The starting design was a small helical binder lying against a largely hydrophobic face of a cupin domain-containing protein from the Asgard archaea.

Target sequence: MFEKRIEDLPEMDFRGIREDVASKVFGCTLVPTMASGIKITLTRVEPQGEFSTHKDQYHHVLYFLSGHGVGWLDSDEYEVKAGRAVRIPAGTLHGYRNNSSETMTLLTINIPADEI

Starting binder sequence: SEEAFELKKYIFLVFVWLLKEYPNIPGLKKDLKIQFKRLVGKDFPDVDPDNITAEEMKEIIEKYRN

A model of the two together, with the target as the first chain:
């Protein structure tokens, strides 16, 4: 039976992600990997949390929902703010940091680089 | 809550964007409709992602408030 479900962000199962390169960064899978290979995660970054510079083999799209901070793509720096979207081609060095006292929240979309 | 509404809003916007960017992925629209119903609790509207206006999106999004 398909169940209708709507959850508030605080009640979702957030777990630490990529702890080798991230501090105080947590994720909750919203859309499990679909047949296309696309996956969508809700990511939460606590104050002073950081996803340090790294790269991925997939395309990555960030949709910032709330909070403030700084992000980077290779040598380009940008301000994190609600409503900002960032497209990160596979292999691009990137990261972001919550330099505020409020939680930063974003949608992260993984898109296979080989199959789209 | 405002947090839940904002999440539903961005889910809608992301799903419309995905359909616009990847119109030819087999089964994507079907998968997104299933996921949208699960996450938002409403049917994904039958929109034309290439031609939907900001006003039309705003009208649809307001239906997700509560």
């Amino acid at each position: 039976m398909f169940e209708k479900r709507i959850e508030d962000l605080p009640e979702m199962d957030f777990r630490g992600i990529r702890e080798d390169v991230a501090s105080k960064v947590f994720g909750c899978t919203l859309v499990p990997t679909m047949a296309s290979g696309i996956k969508i995660t809700l990511t939460r970054v606590e104050p002073q949390g950081e996803f340090s510079t790294h790269k991925d083999q997939y395309h990555h799209v960030l949709y910032f929902l709330s909070g403030h901070g700084v992000g980077w793509l290779d040598s380009d720096e940008y301000e994190v703010k609600a409503g900002r979207a960032v497209r990160i081609p596979a292999g691009t060095l990137h990261g972001y940091r919550n330099n505020s006292s409020e939680t930063m929240t974003l949608l992260t979309i993984n898109i296979p680089a080989d199959e789209i | 809550s405002e947090e839940a509404f904002e999440l539903k809003k961005y889910i809608f916007l992301v799903f419309v964007w995905l359909l616009k960017e990847y119109p030819n992925i087999p089964g994507l629209k079907k998968d997104l409709k299933i996921q949208f119903k699960r996450l938002v609790g409403k049917d994904f509207p039958d929109v034309d992602p290439d031609n939907i206006t900001a006003e039309e999106m705003k009208e649809i999004i307001e239906k997700y408030r509560n």

The binder's first helix crossed the target's strands, with Tyr10 against Leu65, Val14 against Tyr63 and Ile109, and Glu21 forming a salt bridge with Arg87. A loop reached the target's Ser36 and Ile116, and the second helix followed its Leu30, Val31 and Met34. All structures and outcomes here were computed, and none was checked by experiment. Each mutant was built on, and compared with, the best design so far, called the working design.

## Mutant 1: Q35H

Gln35, in the binder's second helix, rested on the target's Val31. With Q35H included, the binder was predicted to outbind the starting design, and this became the working design. His35 kept Val31 and added Met34, perhaps because its flat ring offered more packing surface.

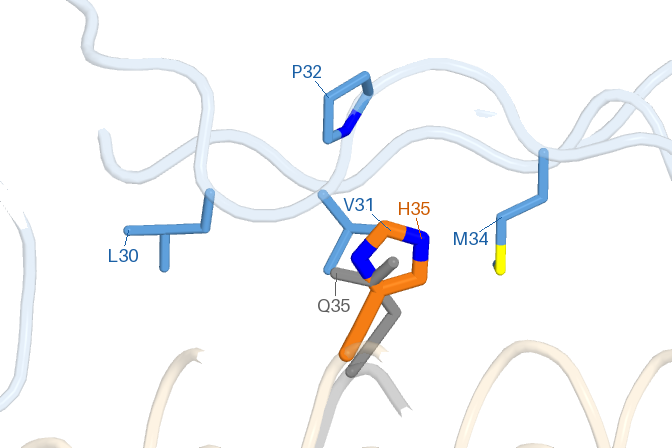
Q35H beside the target's Val31 and Met34, with the old side chain gray, the new one orange and target residues blue. Here and below, any dashes link polar atoms that lie close in one sampled model; only those that persist from model to model count as bonds in the text.

## Mutant 2: Y10K+K58Y

Tyr10 now lay against the target's Tyr63 and Leu65, while Lys58, in the third helix, had no lasting partner. This mutant seemed, in the model, to bind less strongly. Lys10 kept only Leu65, Tyr58 found no partner, and the binder moved, loosening its hold on Met34. Losing the aromatic ring may have contributed.

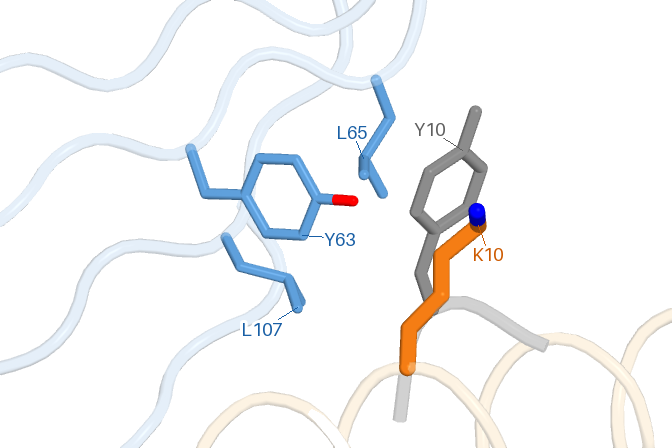
Y10K near the target's Tyr63, Leu65 and Leu107.

## Mutant 3: Y10N

The same tyrosine, spanning the target's Tyr63 and Leu65, was replaced alone. The predicted binding outlook was strongly negative. No reliable placement emerged, suggesting that a short amide could not stand in for the ring in this background.

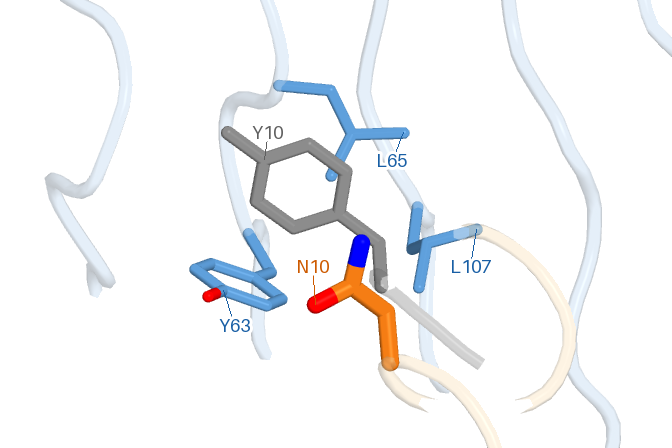
Y10N near the target's Tyr63, Leu65 and Leu107.

## Mutant 4: L28A+R38Q

In the second helix, Leu28 touched the target's Met34, and Arg38 hydrogen-bonded to the backbone of its Leu30. With both replacements, the binder was expected to fall far short of the working design. Ala28 only grazed Ser36 and Ile38, Gln38 met the target's Glu3 instead, and the binder shifted. Either shortened side chain could have loosened this helix.

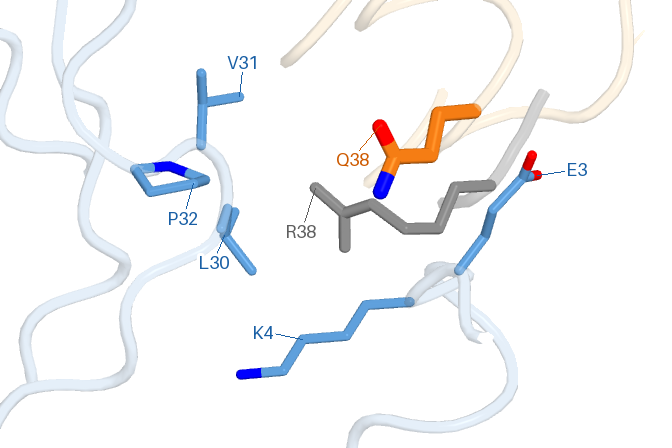
R38Q near the target's Glu3, Leu30 and Val31.

## Mutant 5: I25Q+E59K

Ile25, in the loop, touched the target's Ser36, while Glu59, in the third helix, had no regular partner. The modelled mutant appeared to bind more strongly and became the working design. Gln25 kept Ser36 and reached Ile116, so a longer polar side chain may suit this edge. Lys59 gained no contact, but its charge reversal could also have mattered.

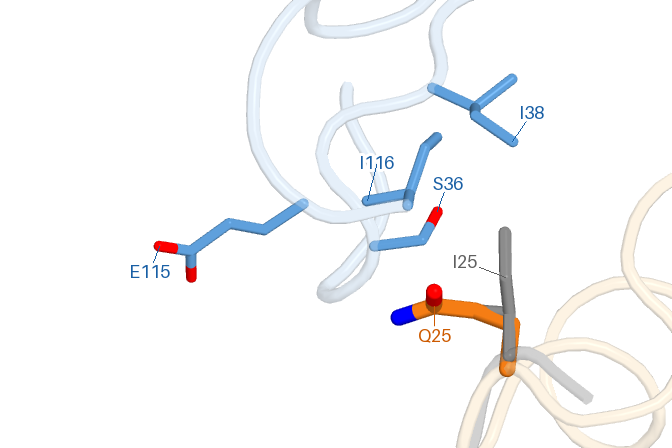
I25Q near the target's Ser36 and Ile116.

## Mutant 6: L28V

Leu28 now bridged the target's Met34 and Ile38. The computed outlook for valine was strongly negative. Val28 merely brushed Ser36 and Ile38, and the binder's Gln25 lost Ser36. Like alanine earlier, valine was probably too short, although it was still hydrophobic.

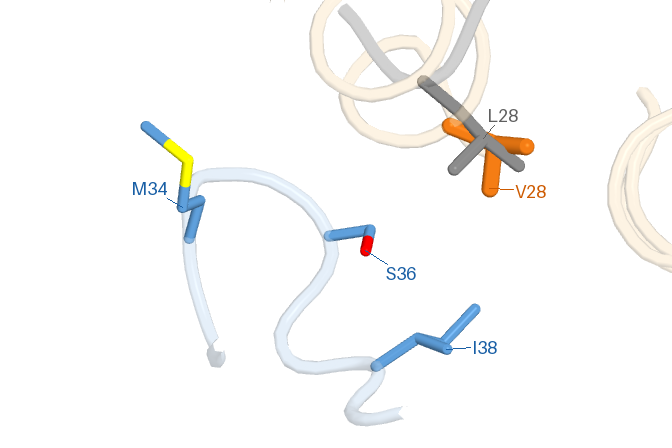
L28V among the target's Met34, Ser36 and Ile38.

## Mutant 7: S1D+L13F

Ser1 hydrogen-bonded to the target's Asp8, and Leu13, in the first helix, skimmed its Tyr63. Carrying this pair, the binder was predicted to underperform badly. Neither new residue held a contact, and the binder moved, with Val14 leaving Tyr63 and Trp17 leaving Ile111. Repulsion between Asp1 and the target's Asp8 was one possible cause.

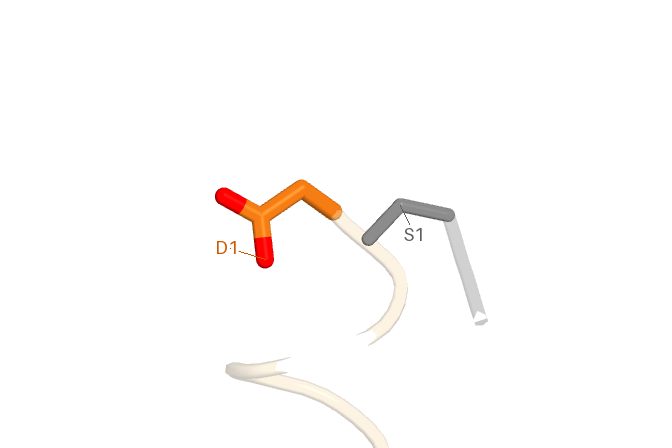
S1D, with the old binder laid onto the new pose and no target residue close enough to draw.

## Mutant 8: S1A

This replacement removed just the hydroxyl of Ser1, the partner of the target's Asp8. Predicted binding was weaker than the working design's. Ala1 made no lasting contact, which suggested that the hydrogen bond, also missing with aspartate, was useful.

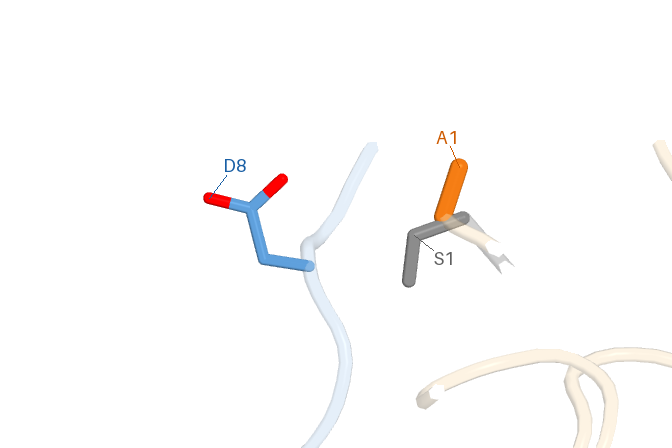
S1A beside the target's Asp8.

## Mutant 9: L18Q+Y22M

Leu18, in the first helix, touched the target's Ile38, and Tyr22, in the loop, covered its Ile111 and Ile116. The predicted outlook was very poor. The model found no convincing arrangement, possibly because this isoleucine patch received a polar amide while losing a broad ring.

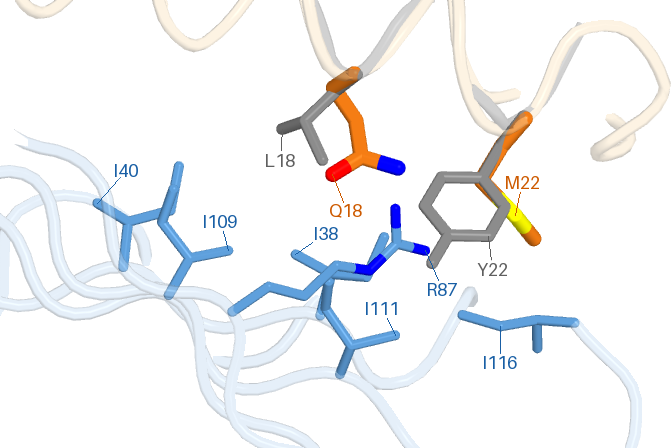
L18Q+Y22M laid onto the earlier design's pose, near the target's Ile38, Ile111 and Ile116.

## Mutant 10: F15I+R38V

Phe15, in the first helix, lay against the target's Val31 and Ile40, while Arg38 held its Leu30 backbone. With these replacements, the binder was expected to trail far behind. It could not be placed reliably. Isoleucine has less reach than phenylalanine and valine's side chain cannot hydrogen-bond, so either could have been responsible.

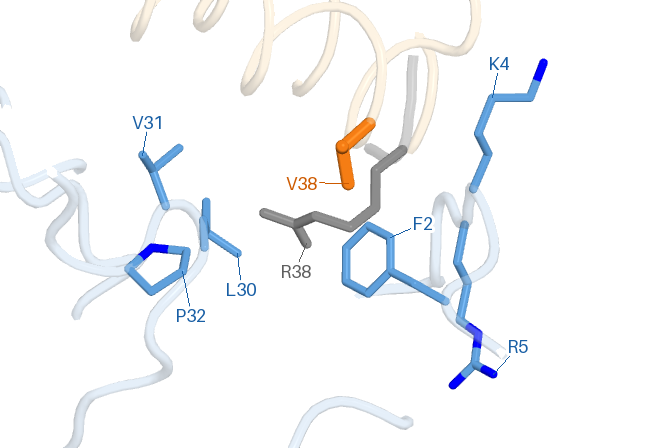
R38V near the target's Leu30, Val31 and Pro32.

## Mutant 11: V14R+L18P

Val14 sat against the target's Tyr63 and Ile109, with Leu18 a turn later against its Ile38. This mutant seemed to bind far less strongly in the prediction, which gave no dependable pose. Arginine probably brought charge into a greasy site, and proline tends to break helices.

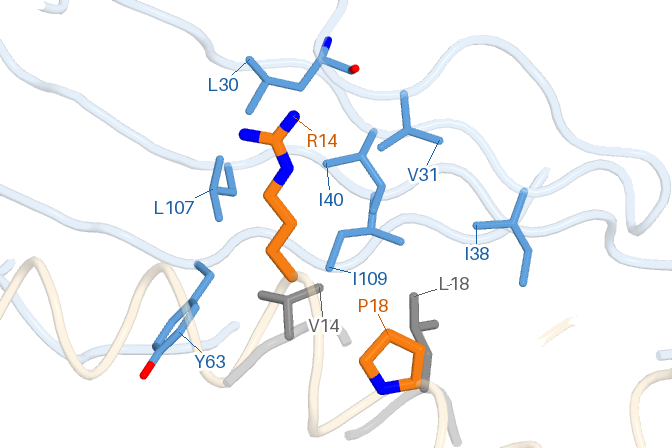
V14R+L18P laid onto the earlier design's pose, near the target's Ile38, Tyr63 and Ile109.

## Mutant 12: A4K+H35F

Ala4, early in the first helix, grazed the target's Asp8, and His35 touched its Val31 and Met34. The computed outlook was strongly negative. Lys4 reached Leu9 and Phe35 added Pro32, but the binder shifted, with Phe15 leaving Ile40 and Trp17 leaving Ile111. The local gains may have come at the expense of central packing.

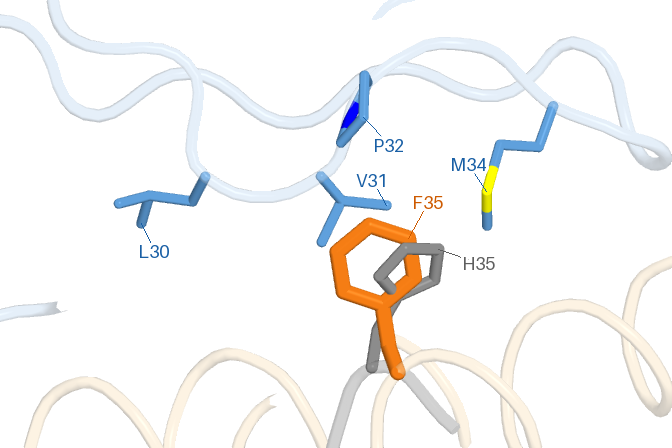
H35F near the target's Val31, Pro32 and Met34.

## Mutant 13: K8M+L39I

Lys8, in the first helix, had no persistent partner at this stage, and Leu39, in the second, rested on the target's Leu30. With this pair, the binder was predicted to underperform by a wide margin. Met8 gained Ile6 and Ile39 kept Leu30, so the contacts did not explain the drop.

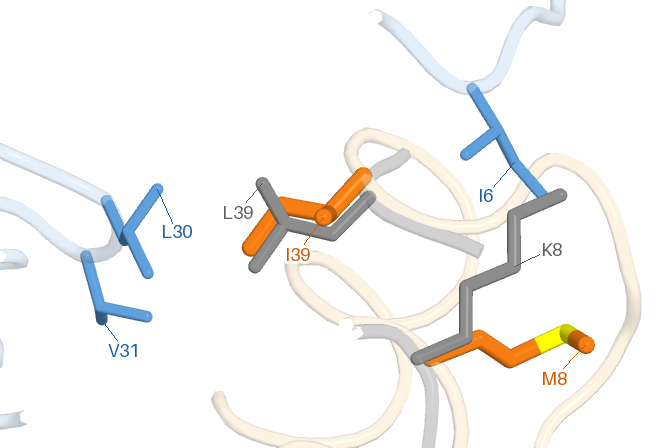
K8M+L39I near the target's Ile6 and Leu30.

## Mutant 14: Y10N+L13K

Tyr10 still covered the target's Tyr63 and Leu65, and Leu13 skimmed that Tyr63. The modelled mutant seemed to bind more strongly and became the working design. Asn10 kept both partners and hydrogen-bonded to Tyr63, Lys13 only brushed that tyrosine, and the binder's Glu3 gained a salt bridge with the target's Arg44.

These polar contacts may explain the gain. Y10N alone had fared very poorly, so its effect apparently depended on context: L13K, the intervening I25Q+E59K, or both.

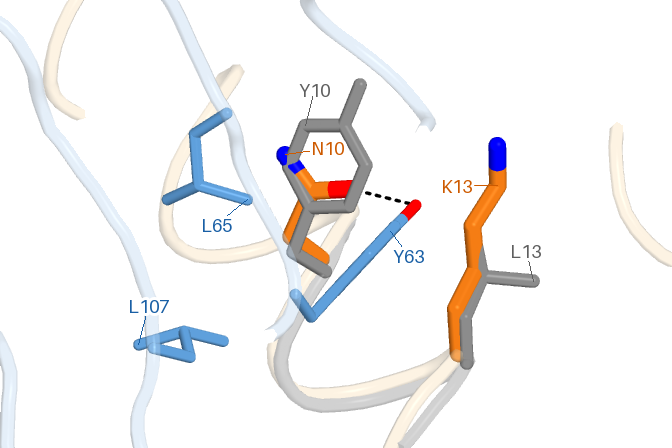
Y10N+L13K near the target's Tyr63, Leu65 and Leu107.

## Mutant 15: L7M+L18F

Leu7, in the first helix, touched the target's Leu9 and Leu42, and Leu18 touched its Ile38. The predicted outlook was very poor, with no trustworthy placement. Both replacements were hydrophobic, so shape was the likelier problem, perhaps crowding by the ring.

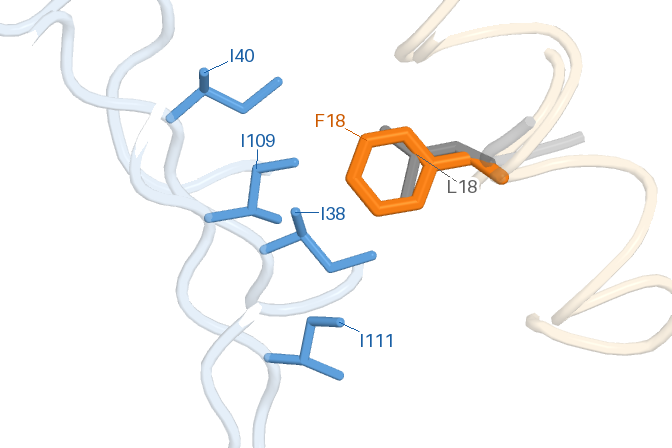
L18F near the target's Ile38, Ile40 and Ile111.

## Mutant 16: D31Y+L39F

In the second helix, Asp31 lay against the target's Met34 and Leu39 against its Leu30. With both replacements, the binder was expected to fall far below the working design. The model settled on no clear pose, perhaps because one or both rings were too bulky.

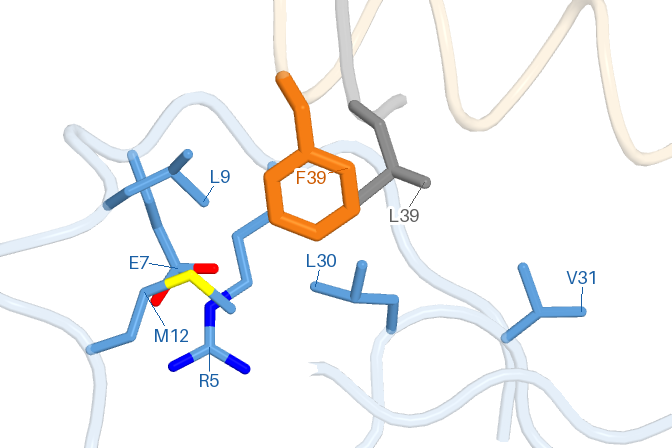
L39F near the target's Leu9, Met12 and Leu30.

## Mutant 17: N10K+R38Q

Asn10 hydrogen-bonded to the target's Tyr63 and touched its Leu65, while Arg38 bonded to its Leu30 backbone. Predicted binding was much weaker. Lys10 kept only Leu65, Gln38 just skimmed Arg5, and the binder's Glu3 lost Leu9 and Arg44. Losing several polar links together probably hurt.

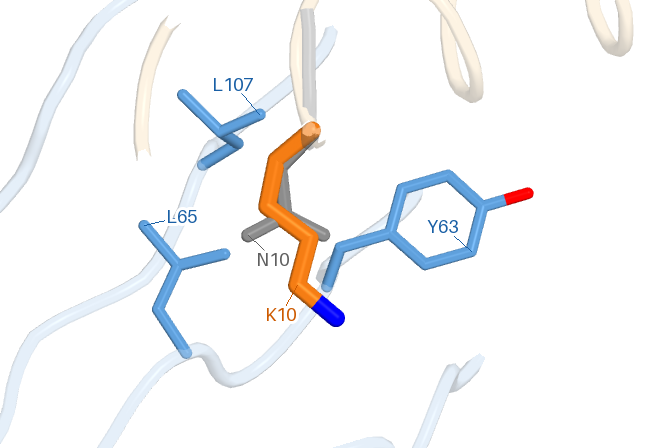
N10K near the target's Tyr63, Leu65 and Leu107.

## Mutant 18: L7I+V14F

Leu7 sat against the target's Leu9 and Leu42, and Val14 against its Tyr63 and Ile109. The computed outlook was strongly negative, and the binder could not be positioned with confidence. Phenylalanine may have overfilled the valine site, or isoleucine's different branching may have fitted poorly.

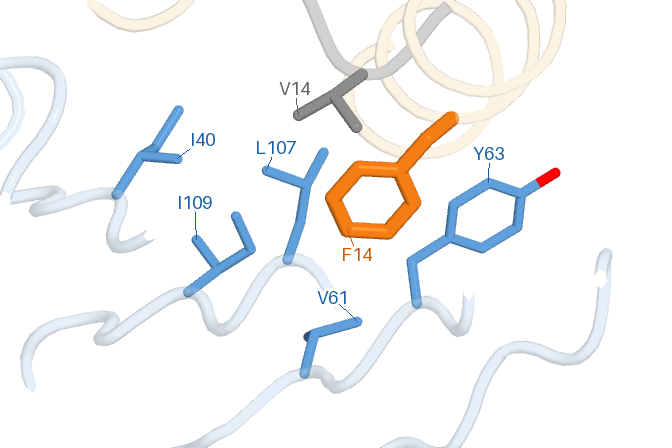
V14F near the target's Ile40, Tyr63 and Ile109.

## The final design

Mutant 14 was the best overall, carrying Y10N+L13K+I25Q+Q35H+E59K. It was predicted to bind far better than the starting design, with a confidently modelled interface.

Final binder sequence: SEEAFELKKNIFKVFVWLLKEYPNQPGLKKDLKIHFKRLVGKDFPDVDPDNITAEEMKKIIEKYRN

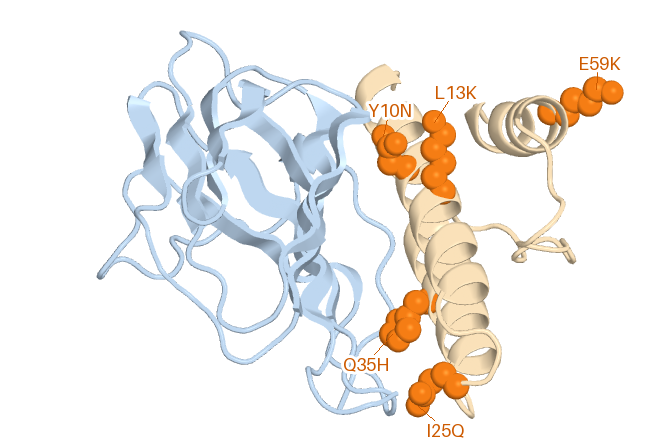
The final complex, with the target pale blue, the binder pale orange and side chains differing from the start as orange spheres.

## What the target wants

The predictions favored a closely fitted hydrophobic center. The binder's Leu7, Val14, Phe15 and Leu18 met the target's Leu9 and Leu42, Tyr63 and Ile109, Val31 and Ile40, and Ile38, respectively, while its Trp17 and Tyr22 covered Ile111. In the second helix, the predictions preferred leucine's reach at position 28 and histidine over glutamine at 35, both against the target's Met34, and kept Leu39 against its Leu30.

Around that center they favored polar side chains: Arg38 bonding to the target's Leu30 backbone, Glu3 and Glu21 pairing with its Arg44 and Arg87, and Gln25 beside its Ser36 and Ile116. Serine was preferred at position 1, though its bond to Asp8 was not among the final contacts. Asn10 suited the target's Tyr63 only in the later background, alongside Lys13.

The predictions disfavored shortening Leu28, replacing Arg38, putting lysine at position 10, and adding charge, proline or extra bulk to the center. Most of those warnings came from paired replacements, so they apply more firmly to the combinations than to any single residue.